# Side-chain replacements in a nanobody against a winged helix-turn-helix protein

A proline in the loop just beyond a positively charged stretch of helix was the landmark of this site on the target, a winged helix-turn-helix domain-containing protein from Pseudomonadota. All structures and binding outcomes were computed rather than measured.

Target sequence: RARAEAGTEPQAAAPPAPRRAPDERRFAGFRLLPAERRLLDPAGAEVALTPMEFDLLLTLASNPGQVLTRDRLLRLTPGRPADPLDRSVDIRVTRLRRKLEPDPNNPTLIRTVRGQGYLFSPDG

Starting nanobody sequence: EVQLQESGGGLVQAGGSLRLSCAASGSISKFYIMGWYRQAPGKQREVVAVIYRNGRAYYVDSVKGRFTISRDNAKNTVYLQMNSLKPEDTAVYYCNVRDRSASSYEEWGKGTLVTVSS

Numbering ran sequentially along each chain, not by an antibody scheme. That proline, target Pro102, lay against binder Tyr58, and its backbone was hydrogen-bonded to binder Tyr37 and Arg98. The nanobody's CDR2 covered target Asp41 to Ala43, while CDR3 reached target Val47, Ala48 and the helix. The starting sequence served as the first working design.

1. S104Y replaced a CDR3 serine that only grazed target Lys99. Computed binding went up sharply, and the variant became the working design. Tyr104 rested against target Arg98 and Lys99, whose long aliphatic stems probably gave the ring a surface that serine could scarcely reach.

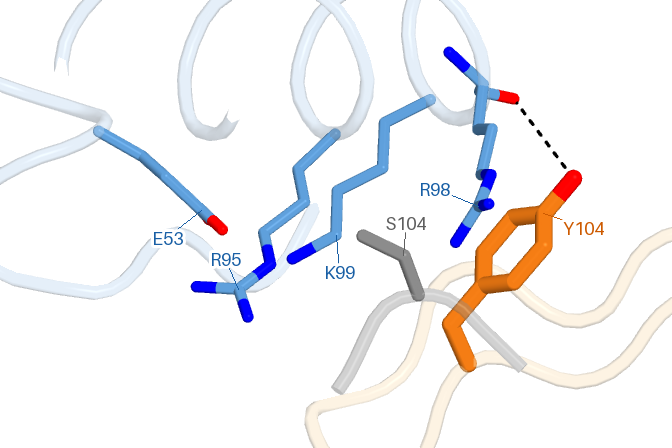
S104Y, with the old side chain in gray, the new in orange, and target Glu53, Arg95, Arg98 and Lys99 in blue. In every panel, a dashed line is a polar contact in that particular model; some don't hold up in repeat predictions, and the text doesn't count them.

2. Y104D exchanged that ring, lying on target Arg98 and Lys99, for a short acid. The variant scored far below the working design and was dropped. No reliable complex was predicted, suggesting that in this background a complementary charge could not make up for the lost packing.

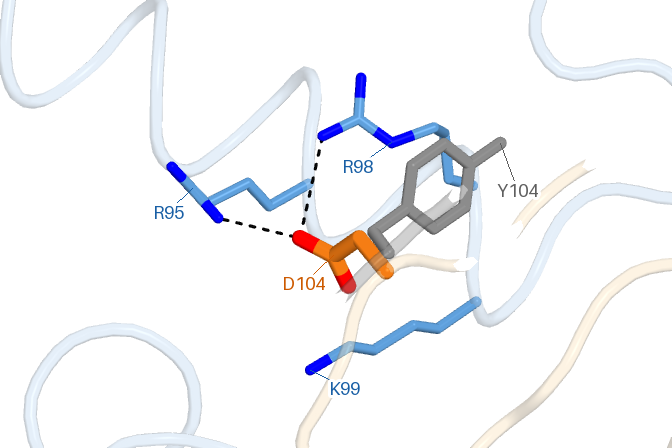
Y104D beside target Arg95, Arg98 and Lys99.

3. R56K altered a CDR2 arginine that leaned on target Pro42. The predicted effect was strongly negative, and arginine stayed. Lysine still touched Pro42, but the nanobody shifted. Since the charge was conserved, arginine's reach or flat guanidinium group may have mattered.

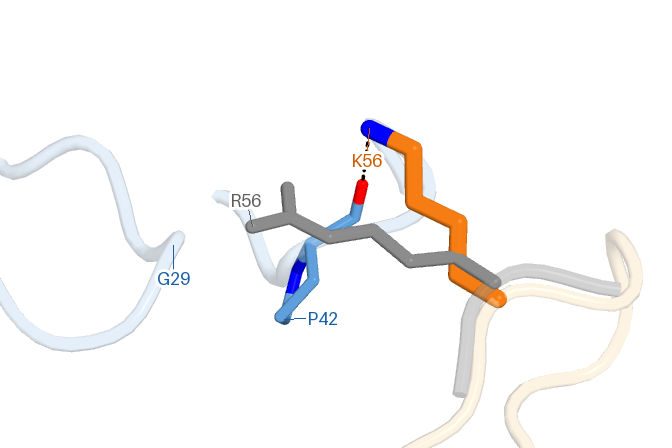
R56K near target Gly29 and Pro42.

4. R100I removed a CDR3 arginine that lay against target Asp41, Val47 and Lys99, formed a salt bridge with Asp41, and shared a backbone hydrogen bond with Ala48. Computed binding went down steeply, and the replacement was discarded. In a shifted pose, isoleucine retained only target Val47 and Lys99, while binder Tyr32 took over from Tyr52 against Asp41. Losing a polar partner for that acid was a likely cost.

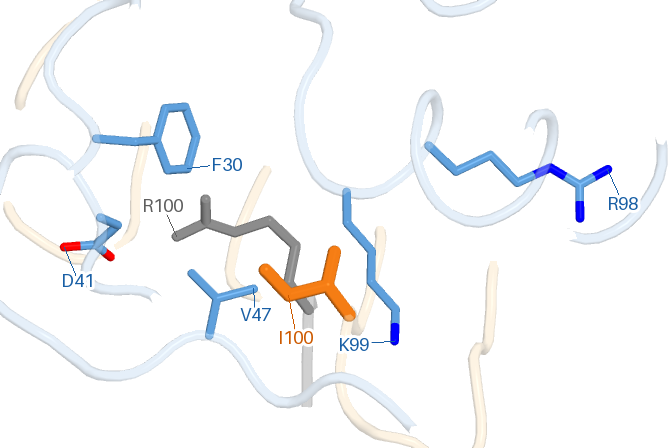
R100I among target Phe30, Asp41, Val47 and Lys99.

5. Y52F, R56P and S101D came together. Binder Tyr52 had contacted target Asp41 and Pro42, Arg56 had touched Pro42, and Ser101 had brushed Ala48. The combination scored far below the working design and was set aside. It had no dependable placement, and the lost hydroxyl, constrained backbone and added charge could not be weighed separately.

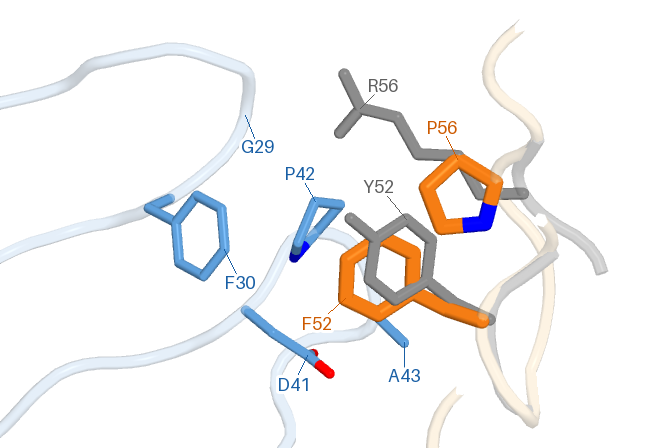
Y52F and R56P laid onto the earlier pose, near target Asp41, Pro42 and Ala43.

6. R100M put a flexible, uncharged chain in place of the arginine paired with target Asp41. The predicted effect was heavily negative, so the working design stood. The complex could not be modelled with confidence. Like isoleucine, methionine presumably offered too little to the carboxylate.

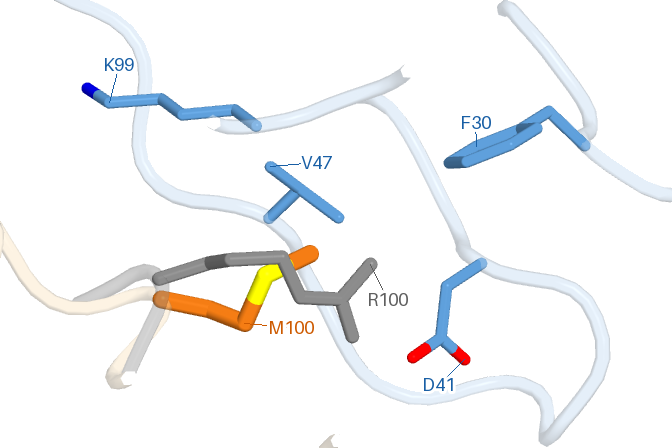
R100M laid onto the earlier pose, with target Phe30, Asp41, Val47 and Lys99.

7. Y52F, N54R and S101Y changed the tyrosine on target Asp41 and Pro42, the CDR2 asparagine on target Ala43, and the serine skimming target Ala48. Computed binding went far down, and none was kept. No convincing arrangement emerged, so the contacts could not identify a cause.

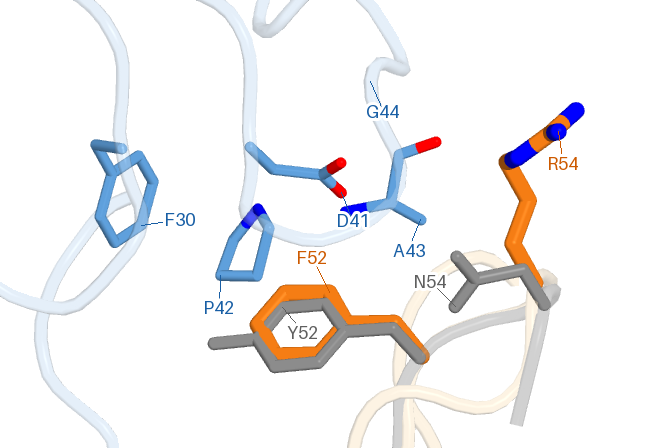
Y52F and N54R superimposed on the earlier pose, beside target Asp41, Pro42 and Ala43.

8. V50W, R56L and R98D were combined. Binder Val50 and Arg56 had touched target Pro102 and Pro42, respectively. Binder Arg98, in CDR3, had hydrogen-bonded to the backbone of target Arg98, Glu101 and Pro102 and rested on Pro104. The variant scored far below the working design and was abandoned. Its placement was uncertain. Aspartate cannot donate arginine's hydrogen bonds, although the other replacements could also have contributed.

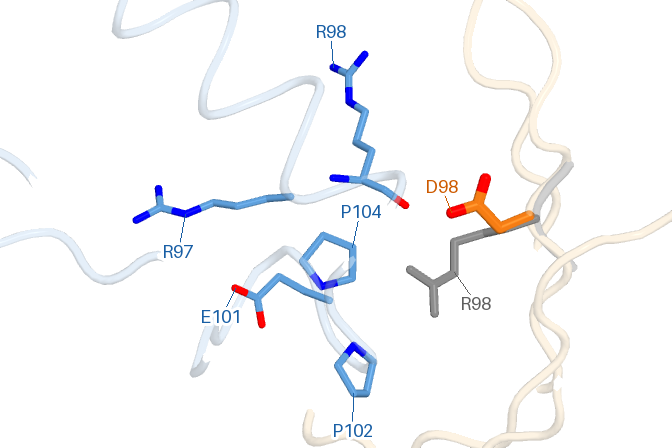
R98D laid onto the earlier pose, facing target Arg98, Glu101, Pro102 and Pro104.

9. Y52F alone removed the hydroxyl from the ring against target Asp41 and Pro42. The predicted effect was strongly negative, and tyrosine remained. No trustworthy pose was found. This implicated the hydroxyl, though no hydrogen bond had been identified to explain its role.

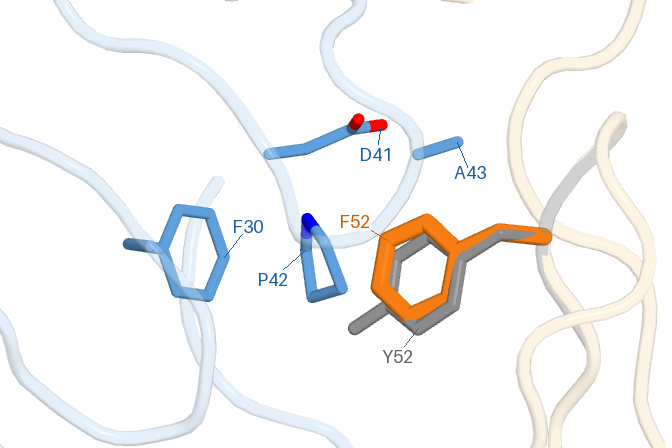
Y52F overlaid on the earlier pose, with target Phe30, Asp41, Pro42 and Ala43.

10. Y52F, R56K and R98S changed two residues on target Pro42 and the arginine that held the backbone around target Pro102. Computed binding went down, and the set was not retained. The nanobody sat differently, with Phe52 on target Ala28, Pro42 and Pro102, Lys56 on Pro102, and Ser98 without a consistent partner. The new packing apparently did not repay what was lost.

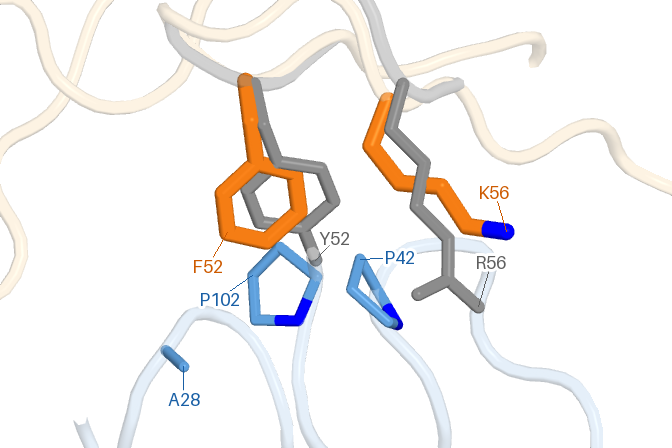
Y52F and R56K near target Ala28, Pro42 and Pro102, with the old binder laid onto the new pose.

11. R98G deleted the side chain bonded to the backbone of target Arg98, Glu101 and Pro102. The variant scored far below the working design and was rejected. Glycine made no lasting contact and the pose changed, suggesting that the arginine helped to orient the nanobody.

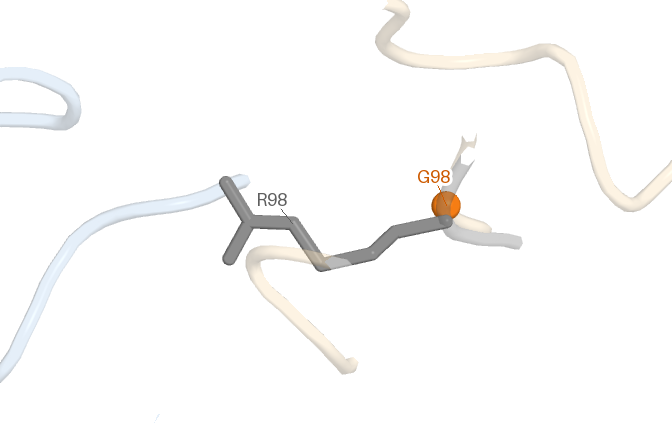
R98G, with the old binder laid onto the new pose and no target residue close enough to draw.

12. Y104R placed a positive charge where tyrosine had lain along target Arg98 and Lys99. Computed binding went down markedly, and tyrosine was kept. The prediction gave no reliable geometry, but lost ring packing and repulsion from the basic helix were plausible causes.

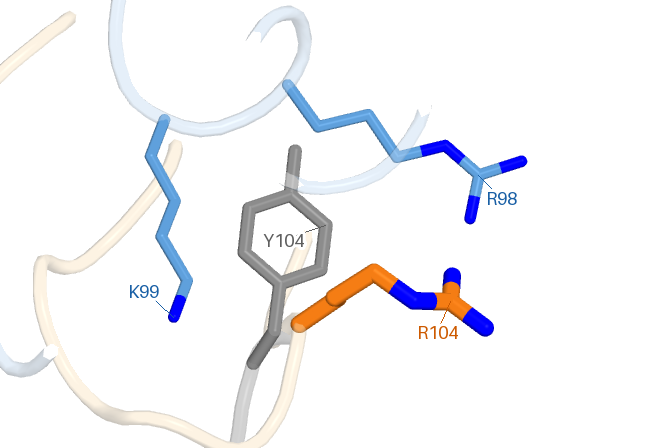
Y104R beside target Arg98 and Lys99.

13. Y32N, R100Y and Y104D were made together. Binder Tyr32, in CDR1, had lacked a regular partner, Arg100 had paired with target Asp41, and Tyr104 had covered target Arg98 and Lys99. The predicted effect was positive, and all three entered the working design. Tyr100 hydrogen-bonded to target Asp41 and lay against it, Val47 and Lys99. Asp104 touched target Arg98 and formed a salt bridge with Lys99. Asn32 skimmed target Asp41 and Ala45, while binder Tyr52 lost contact with Asp41. No replacement could be credited alone, but the contrast with step 2 suggested that the effect of Asp104 depended on its neighbours.

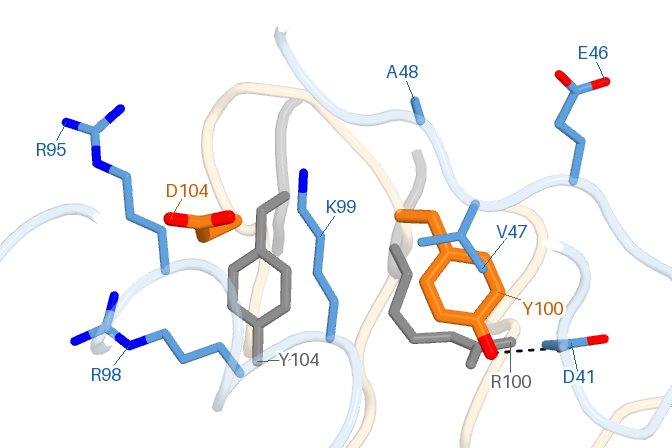
R100Y and Y104D with target Asp41, Val47, Ala48, Arg98 and Lys99.

14. R98P substituted proline for the arginine that gripped the target backbone and touched target Pro104. The variant scored far below the working design and went no further. No credible complex resulted, probably because the hydrogen-bond donors were gone, and perhaps because proline also distorted CDR3.

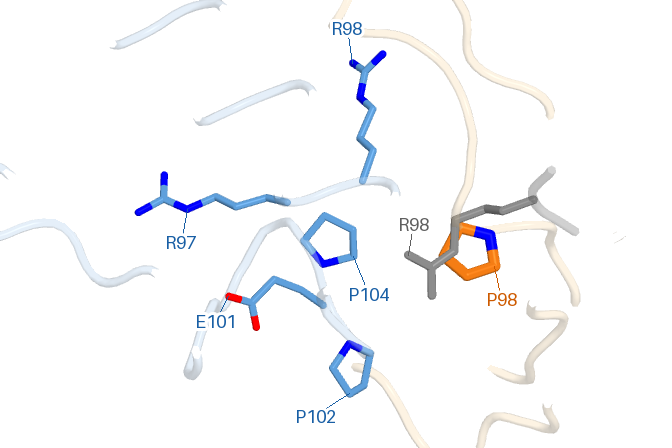
R98P laid onto the earlier pose, near target Arg98, Glu101, Pro102 and Pro104.

15. A102S added a hydroxyl to a CDR3 residue with no persistent target contact. Computed binding went up, and the replacement was carried forward. Ser102 likewise had no regular partner, but binder Tyr100 gained a backbone-to-backbone hydrogen bond with target Ala48, and Ser101 bonded to the backbone of target Glu46. The benefit was probably indirect, through the shape of the loop.

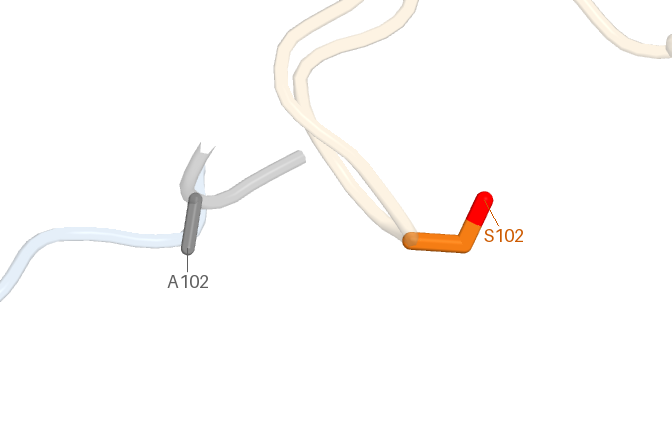
A102S, with the old binder laid onto the new pose and no target residue near enough to show.

16. Y100R restored arginine where tyrosine engaged target Asp41, Val47, Ala48 and Lys99. The predicted effect was strongly negative, and tyrosine stayed. The variant could not be placed reliably. Arginine had served earlier, so the preference here seemed to depend on the intervening changes at binder positions 32, 102 or 104.

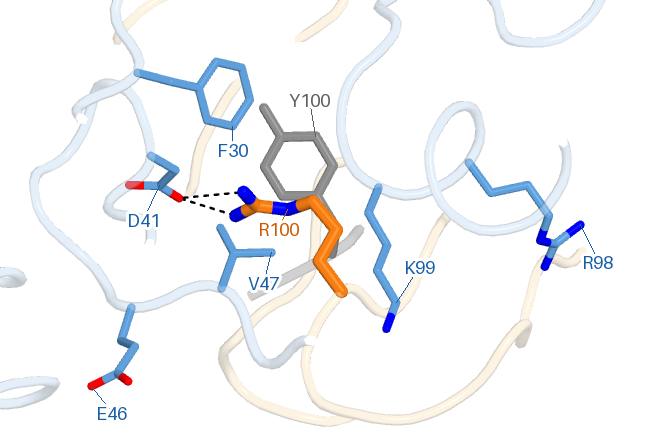
Y100R among target Phe30, Asp41, Val47 and Lys99.

The best design came from step 15. It carried Y32N, R100Y, A102S and S104D relative to the start, scored far above that sequence, and had a confidently predicted interface.

Final nanobody sequence: EVQLQESGGGLVQAGGSLRLSCAASGSISKFNIMGWYRQAPGKQREVVAVIYRNGRAYYVDSVKGRFTISRDNAKNTVYLQMNSLKPEDTAVYYCNVRDYSSSDYEEWGKGTLVTVSS

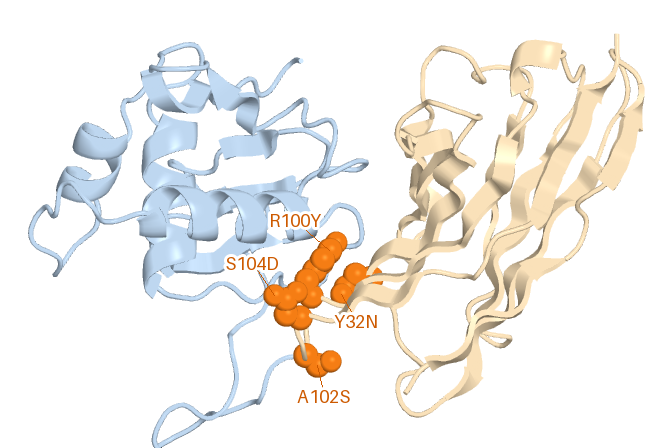
The whole final complex, with the target in pale blue, the binder in pale orange, and side chains differing from the start as orange spheres.

Overall, the predictions favored a binder that covered the target's loop prolines and hydrogen-bonded to nearby backbone. Around target Pro102 and Asp103, this meant arginine at binder position 98 as a long hydrogen-bond donor, alongside aromatic Tyr37 and Tyr58 and compact Val47 and Val50, four residues never varied alone. At target Pro42 and Ala43, it meant binder Tyr52 and Arg56, with Asn54 adding a hydrogen bond to the backbone.

At binder position 100, the predictions favored a large side chain with a polar tip for target Asp41: arginine in the earlier background and tyrosine in the later one, with serine at 102 apparently helping indirectly. Position 104 suited tyrosine against the basic helix, or aspartate when accompanied by Asn32 and Tyr100, although Asp104 was not among the final interface contacts. The changes to avoid, as modelled, were removing binder Arg98, placing a purely nonpolar chain at 100 or arginine at 104, and making even the conservative replacements Y52F and R56K.